The binder covered a largely helical surface of a DUF3194 domain-containing protein from Halobacteria. This surface combined a cluster of glutamates, a stretch of nonpolar side chains and a polar edge, bordered by the chain's C-terminal tail.

Target sequence: MVDTETYTIEGPDGDTDELELPEGLVDTLAEQGEAPTTVVAEIALLSFVQRSHAIVHHAEGEVPADLEAINEKAEALFEERFGMTFEEATGHSH

Starting binder, a minibinder of 83 residues: MTEEERREERRRRRRAARRFLRYLLLLGGGKLSEFYEELEKNPDNAEEAAAEFKKTLDPEEIYDLESALNAFKILRELDAEEQ

Predicted structure:
């Protein structure tokens, strides 16, 4: 049996949720000395941008204009966080 | 840019690429992880091996694979820059 650990997520309006994960999972993904909350936050951003970019640039149908704007912002936040553009990181340029 | 700033930038880029690669391997499951293990054994054959692997994948899987290969390439380039 593996114990669990809990992360609290607070939204911009003060709403909260709790994320329960197996103990050790975040540490497997962490760099040495890195805060677990940083790891979770960066993985969340990466997952949003990877899927958002794929939808906007590889969708088989029309892409809503607001999703295009959201993706553009998400990629900007990626660059700010990681110090490289999303296109540089993935090799997908459009 | 100072030498200290360049060193910090390389450290930051390595961390980003490694986290992104680990994220993609987690999402890709056993099929992507198994391929990646072969890639690490024969890194110079990466593009040829990837071309064969892609024949078994759907478009979304191919997109994720290409992202992972690029992250791997970044890590190799950064390692080559170290003495």
């Amino acid at each position: 049996m593996v114990d669990t650990e809990t992360y609290t997520i607070e939204g911009p309006d003060g709403d909260t949720d709790e994320l329960e994960l197996p103990e050790g999972l975040v540490d497997t993904l962490a760099e040495q000395g890195e805060a677990p909350t940083t790891v979770v936050a960066e993985i969340a951003l990466l997952s949003f941008v990877q899927r958002s970019h794929a939808i906007v640039h590889h969708a088989e149908g029309e892409v809503p204009a607001d999703l295009e704007a959201i993706n553009e912002k998400a990629e900007a936040l990626f660059e700010e966080r990681f110090g490289m553009t999303f296109e540089e990181a993935t090799g997908h340029s459009h | 840019m100072t030498e200290e700033e360049r060193r910090e930038e390389r450290r930051r880029r390595r961390r980003a690429a490694r986290r992104f690669l680990r994220y993609l391997l987690l999402l890709g499951g056993g099929k992507l992880s198994e391929f990646y293990e072969e890639l690490e054994k024969n890194p110079d054959n990466a593009e040829e091996a990837a071309a064969e692997f892609k024949k078994t994948l759907d478009p979304e899987e191919i997109y994720d694979l290409e992202s992972a290969l690029n992250a791997f390439k970044i890590l190799r380039e950064l390692d080559a820059e170290e003495q």

The structures and all effects on binding described here were computed, and none was checked by experiment. The binder met the target through its first and fourth helices. Each mutant was made from the template, meaning the best binder so far, and compared with it. Substitutions were carried forward only when a mutant became the template.

Changing Ser67 to Gln, in the fourth helix, was predicted to be very harmful. The serine had hydrogen-bonded to the target's Gln50 and His92 and lain against Thr90. Glutamine can also form hydrogen bonds, but its polar group sits farther out and may have been poorly placed for these partners. The mutant could not be positioned reliably on the target.

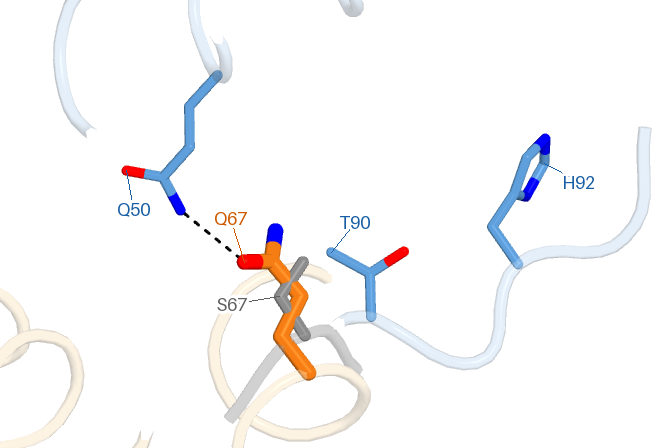
Ser67 to Gln beside the target's Gln50, Thr90 and His92, with the old side chain in gray, the new one in orange and target residues in blue. Throughout, dashed lines are the polar contacts of just the one model drawn; the description keeps to bonds found in a majority of the models.

The substitution of Arg22 to Phe, in the first helix, was predicted to be harmless. A salt bridge to the target's Glu31 gave way to packing against its Leu29. The new nonpolar contact apparently made up for the lost charge pair, without improving on it.

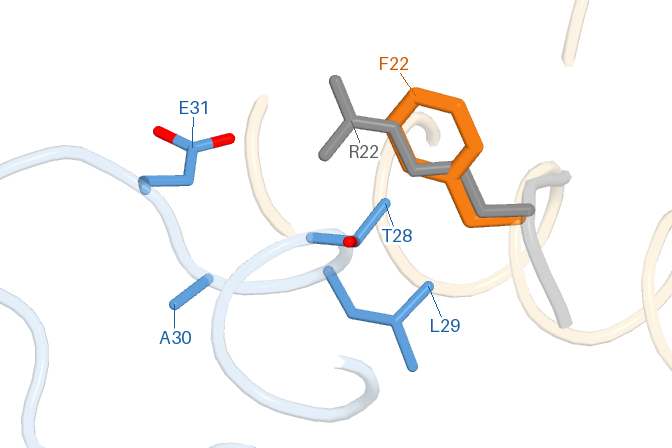
Arg22 to Phe near the target's Leu29 and Glu31.

For Asn70 to Gln, the prediction was neutral. The asparagine had hydrogen-bonded to the target's backbone at Glu88 and Ala89 and rested on Thr90 and Gly91. The longer amide kept the bond to Glu88 and packed against the other residues, so either side chain seemed to suit this end of the fourth helix.

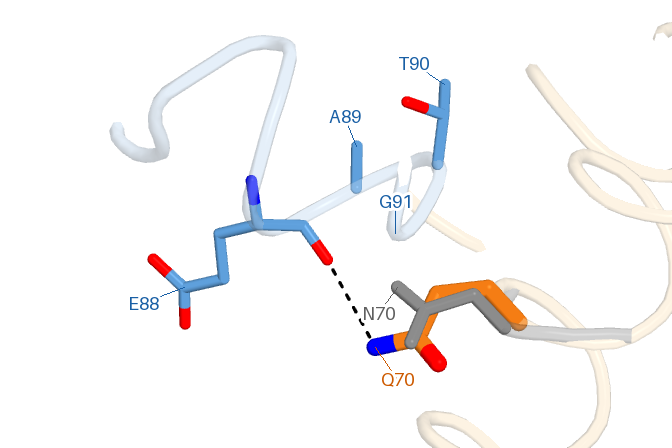
Asn70 to Gln alongside target residues Glu88 to Gly91.

Phe20 to Arg was predicted to be severely harmful. From the first helix, the ring had nestled among the target's Leu46, Phe86, Ala89 and Thr90, whereas the mutant had no dependable bound arrangement. Burying a charge in such nonpolar surroundings is costly, which probably contributed.

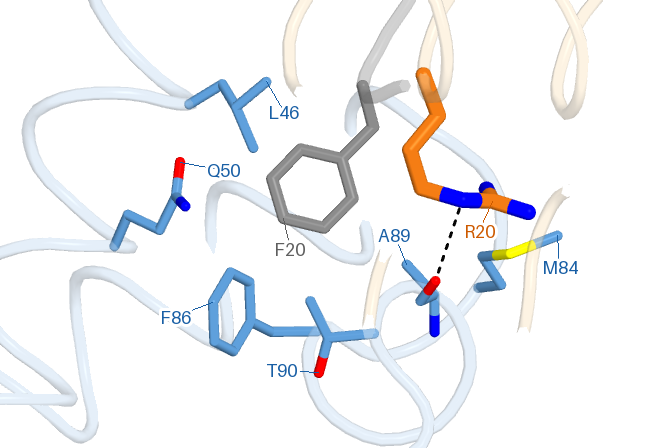
Phe20 to Arg among the target's Leu46, Phe86, Ala89 and Thr90.

At the neighboring position, Arg19 to Tyr was predicted to be harmful. The arginine had formed salt bridges with the target's Glu34 and Glu42 while packing on Val39 and Leu46. Tyrosine offers a surface for packing but no positive charge, a likely drawback beside these glutamates, and the mutant's placement was uncertain.

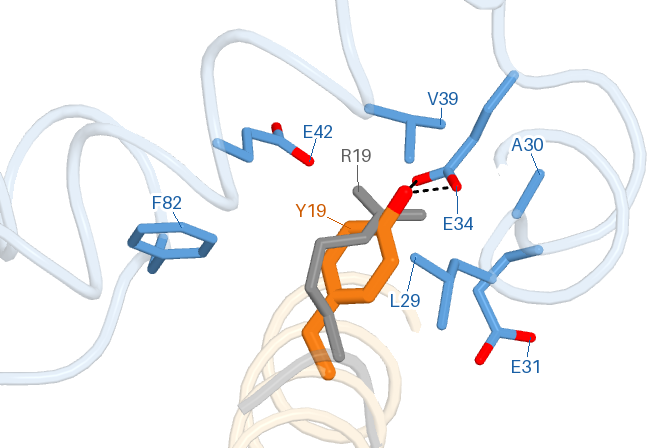
Arg19 to Tyr near the target's Glu34, Val39 and Glu42.

Replacing Ala71 with Asn, in the fourth helix, was also predicted to be harmful. The alanine had only grazed the target's Ala89, and no trustworthy complex emerged for the mutant. So slight a contact did not explain the result, although asparagine is generally less favorable in a helix than alanine.

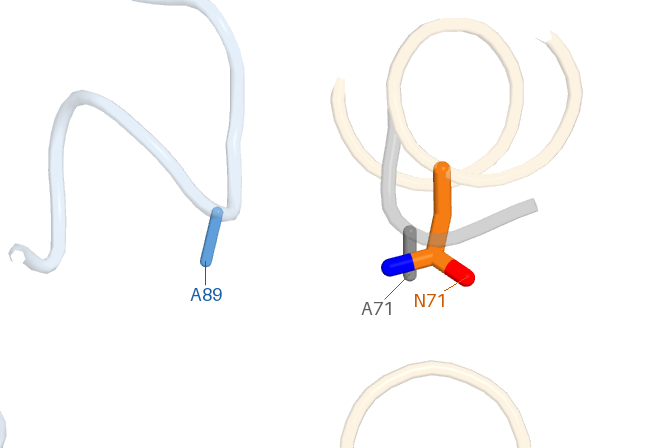
Ala71 to Asn opposite the target's Ala89.

Leu26 to Phe was predicted to be very helpful, and this mutant became the template. The leucine, in the first helix, had made no lasting contact with the target, but the larger ring reached its Leu25 and Leu29. Covering these nonpolar side chains plausibly accounted for the gain.

Other contacts along the helix changed too. The binder's Phe20 gained the target's Phe78, Arg22 packed on Glu31, and Arg19 hydrogen-bonded to the backbone of Arg81. Meanwhile the binder's Arg15 lost its salt bridges to Glu34 and Glu42, and Ala16 left Phe82.

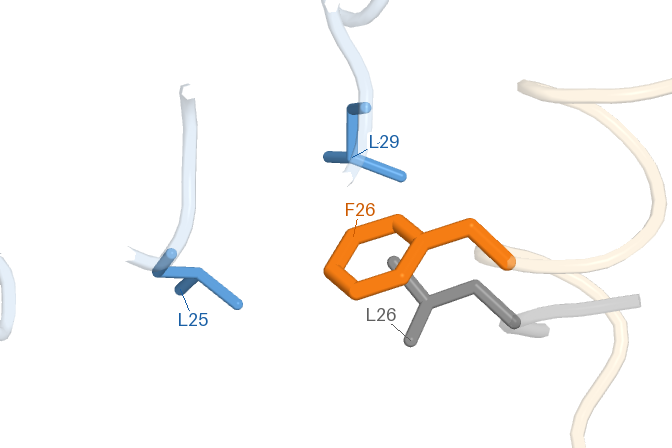
Leu26 to Phe beside the target's Leu25 and Leu29.

On this template, Ser67 to Tyr was predicted to be harmless. The serine's hydrogen bond to the target's Gln50 disappeared, while the ring packed on Thr90 and His92. The binder's Tyr63 also lost contacts with Gln50 and His53, and its Leu27 with Ser47. Ring packing may have offset these losses. Since tyrosine was accepted, size alone was an unlikely explanation for the earlier glutamine result, although the templates differed.

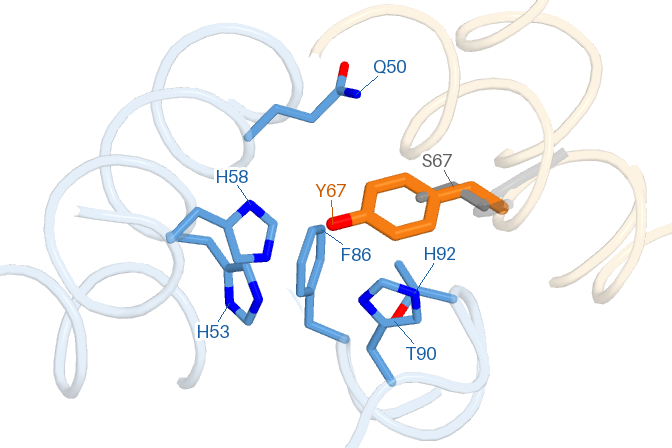
Ser67 to Tyr near the target's Gln50, Thr90 and His92.

The change of Ile74 to Pro was predicted to be highly harmful. The isoleucine had rested on the target's Met84, and the mutant could not be placed with any certainty. Proline lacks the amide hydrogen that a helix needs, so distortion of the fourth helix probably mattered more than that contact.

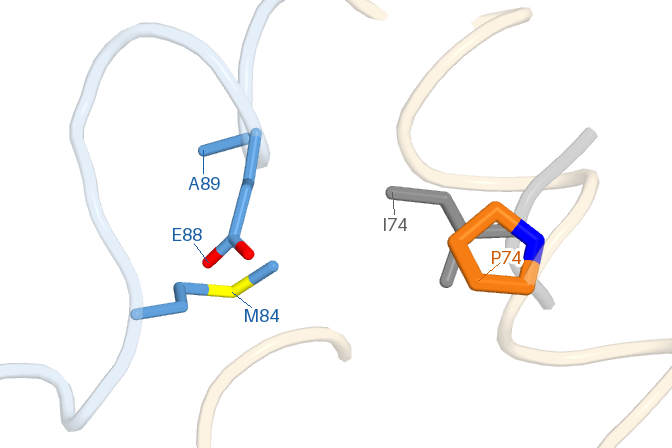
Ile74 to Pro near the target's Met84, Glu88 and Ala89.

One mutant combined Phe20 to Met, Arg22 to Lys, Tyr63 to His and Ile74 to Met, and the set was predicted to be very harmful. Both methionines kept much of the old packing. Lys22 retained the salt bridge to the target's Glu31 but not the one to Glu34, and His63 hydrogen-bonded to the target's Gln50 and His53. Elsewhere, the binder's Arg15 regained its salt bridges and Arg13 lost one to the target's Glu88. These mixed changes did not explain so large a decline, and no single substitution could be blamed.

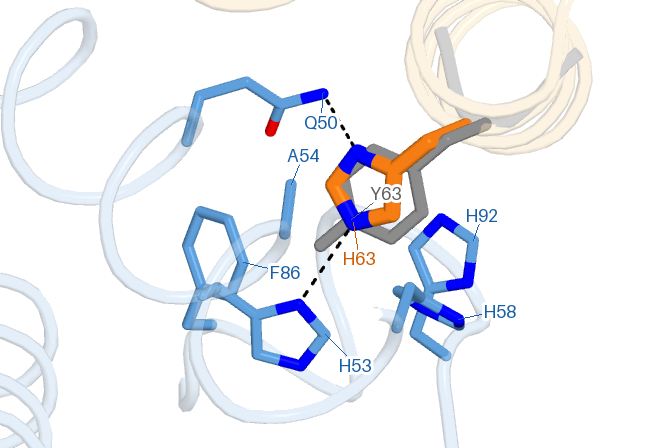
Tyr63 to His among the target's Gln50, His53, Ala54, His58 and His92.

Phe26 to Pro was predicted to be harmful. Where the ring had covered the target's Leu25 and Leu29, proline hardly reached Leu29, and the binder's Leu27 lost contact with Ile43. New hydrogen bonds from the fourth helix to the target's His92 did not compensate. The result fitted the value of a large nonpolar group here, though proline may also have disturbed the helix.

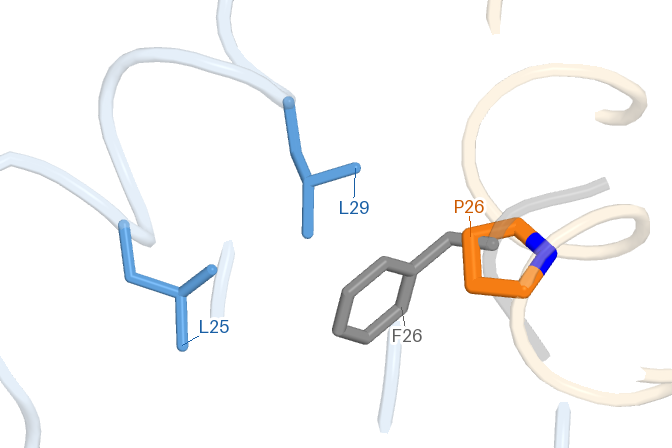
Phe26 to Pro beside the target's Leu25 and Leu29.

Removing a hydroxyl group, by changing Tyr63 to Phe, was predicted to be helpful, and the mutant became the template. The tyrosine had hydrogen-bonded to the target's His53 and packed on it, Gln50, Ala54, His58 and His92. Phenylalanine kept His53 and His92 but exchanged the rest for Phe86 and Thr90. Without its hydroxyl, the ring could presumably settle into less polar surroundings. This seemed to outweigh the lost hydrogen bond, as well as the loss of contacts from the binder's Ser67 to Gln50 and Tyr23 to Leu46.

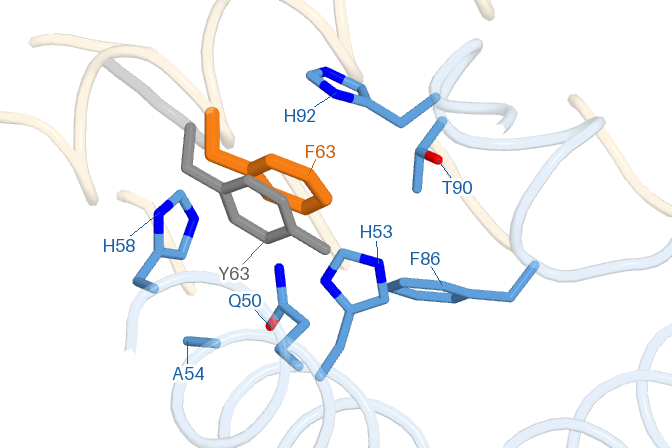
Tyr63 to Phe among the target's His53, Phe86, Thr90 and His92.

For Tyr23 to Arg, in the first helix, the predicted effect was neutral. Arginine preserved the packing on the target's Val39, Glu42, Ile43 and Phe82. In place of a hydrogen bond to Glu42, it formed salt bridges with Glu34 and Glu42 and bonded to the backbone of Leu29. The cost of stripping water from charged groups may have canceled the benefit of pairing them.

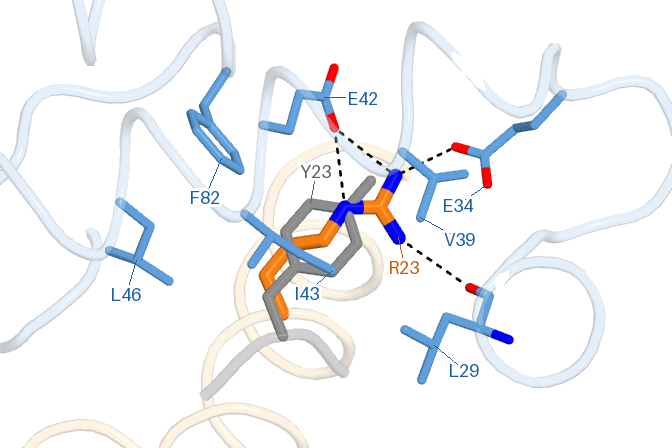
Tyr23 to Arg near the target's Leu29, Glu34, Val39, Glu42, Ile43 and Phe82.

Arg13 to Phe, earlier in the same helix, was predicted to be harmless. Both side chains lay on the target's Met84, and the ring also touched Glu88. The binder's Ile74 lost its own contact with Met84, so there was perhaps little net change in packing.

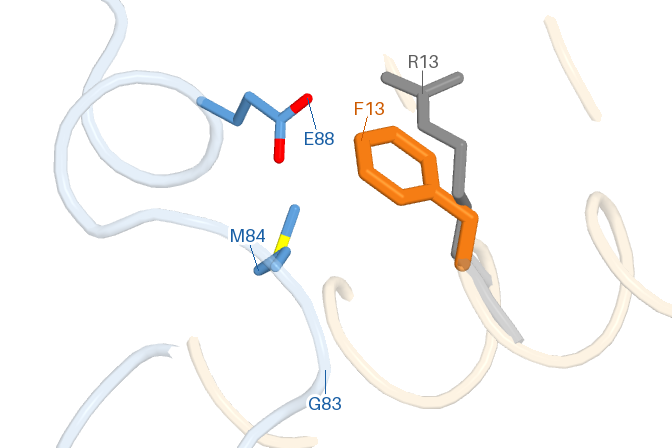
Arg13 to Phe beside the target's Met84 and Glu88.

The substitution of Arg18 to His was predicted to be harmful. A salt bridge with the target's Glu31 became a hydrogen bond. The binder's Leu27 also lost its packing on Ile43, while its Arg12 gained a bond to the backbone of Gly83. These contacts did not establish which change was responsible.

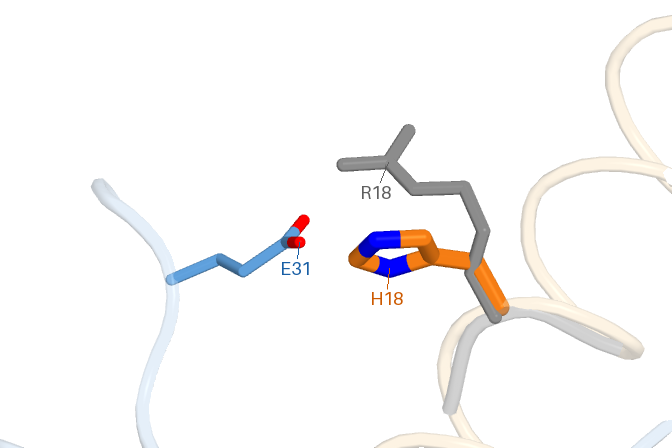
Arg18 to His facing the target's Glu31.

Arg18 to Glu, Tyr23 to Arg, Pro59 to Glu and Asp64 to Asn were introduced together and were predicted to be helpful, giving a new template. Arg23 again paired with the target's Glu34 and Glu42, and the binder's Phe26 reached Ile43. Glu59 just brushed the target's His58, where proline had made no lasting contact, and Asn64 kept the aspartate's hydrogen bond to Gln50. Glu18 gave up the salt bridge and put a like charge near the target's Glu31, showing that this bridge was dispensable in this combination.

No single substitution could be credited. Arg23 alone had been neutral, and the contacts of the others offered no clear explanation. Removing a proline from the fourth helix and a negative charge from beside the target's Gln50 were possible contributions.

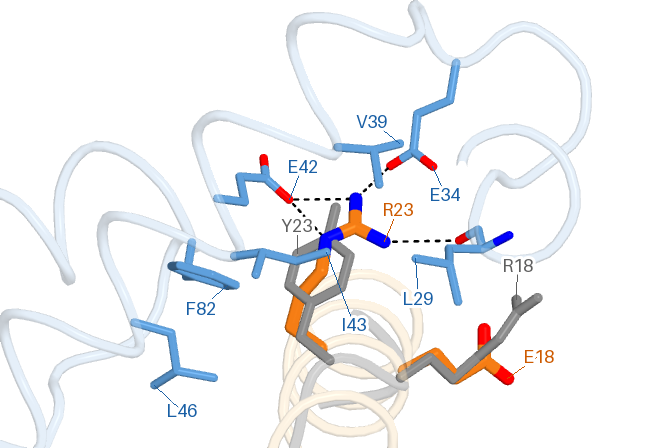
Tyr23 to Arg and Arg18 to Glu, with target residues including Glu34, Val39, Glu42 and Ile43.

The combination of Phe20 to Trp, Arg22 to His, Arg23 to Asn and Leu27 to Gly was predicted to be strongly harmful. In the template, the arginines had engaged the target's Glu31, Glu34 and Glu42, Phe20 had sat among Leu46, Phe78, Ala89 and Thr90, and Leu27 had covered Ile43, Leu46 and Ser47. No credible bound structure was obtained for the mutant. Lost charge, lost packing, crowding by tryptophan and the flexibility of glycine could all have contributed.

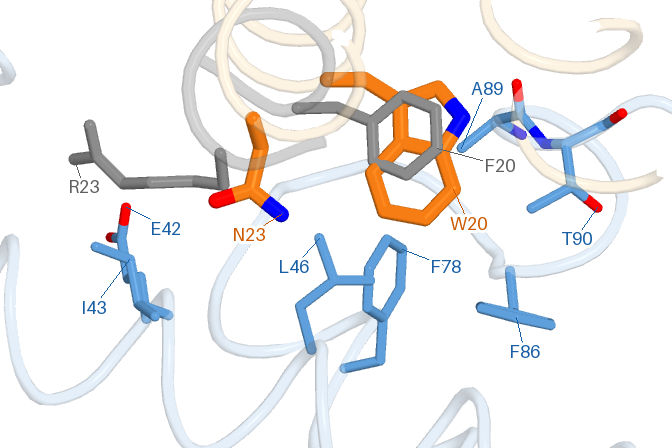
Arg23 to Asn and Phe20 to Trp, laid onto the template's pose, near the target's Glu42, Ile43, Leu46 and Phe78.

Ser33 to Thr, in the second helix, was predicted to make no real difference. Neither side chain made a persistent contact with the target, so the extra methyl group presumably had nothing to act on.

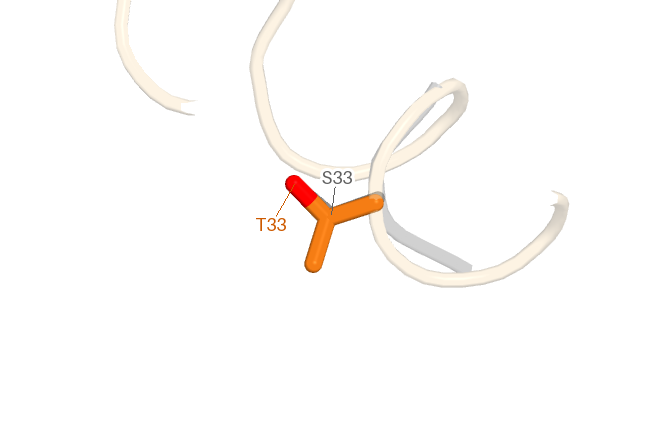
Ser33 to Thr, with no target residue close enough to be drawn.

When Arg13 to Phe was repeated on the newer template, it was again predicted to be harmless. Here the arginine had no stable partner, whereas the ring packed on the target's Met84 and Glu88, and the binder's Ala17 also met Met84. Added packing at this edge of the interface seemed to be worth little.

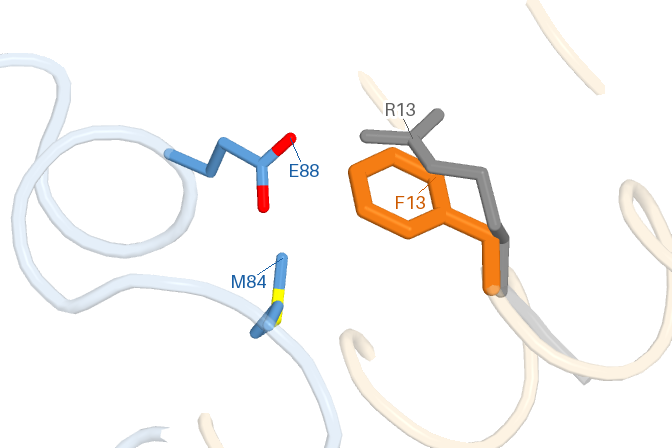
Arg13 to Phe on the newer template, beside the target's Met84 and Glu88.

The best design overall carried Arg18 to Glu, Tyr23 to Arg, Leu26 to Phe, Pro59 to Glu, Tyr63 to Phe and Asp64 to Asn. It was predicted to bind far better than the starting binder, and its interface was modeled with confidence.

Final binder: MTEEERREERRRRRRAAERFLRRLLFLGGGKLSEFYEELEKNPDNAEEAAAEFKKTLDEEEIFNLESALNAFKILRELDAEEQ

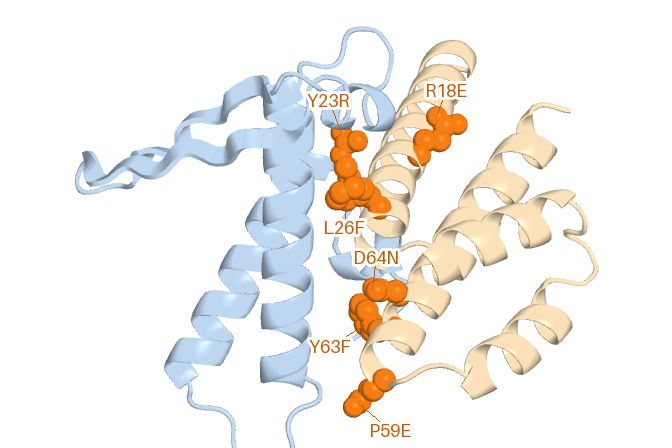
The whole final complex, with the target in pale blue, the binder in pale orange and side chains that differ from the start as orange spheres.

For this target, the predictions favored a binder anchored by nonpolar rings. The clearest support was for Phe26, against the target's Leu29 and Ile43, and Phe63, against its His53, Phe86, Thr90 and His92. Between them, the binder's Phe20 and Leu27 covered the surface around the target's Leu46, although Leu27 was never varied alone. Positive charge suited the target's glutamate cluster, most clearly at binder position 19. Arginines at 22 and 23 also paired with it, but aromatic side chains had served about as well. On the fourth helix, an amide at 70 reached the target's backbone, an amide at 64 bonded to its Gln50, and position 67 accepted serine or tyrosine. Positions 13 and 33 tolerated the changes tried.

The predictions argued against a charge at binder position 20, tyrosine at 19, histidine at 18, glutamine at 67, asparagine at 71 and proline at the helical positions 26 and 74. Overall, they favored well-placed rings on the target's nonpolar patches, with polar partners around them and both contacting helices intact.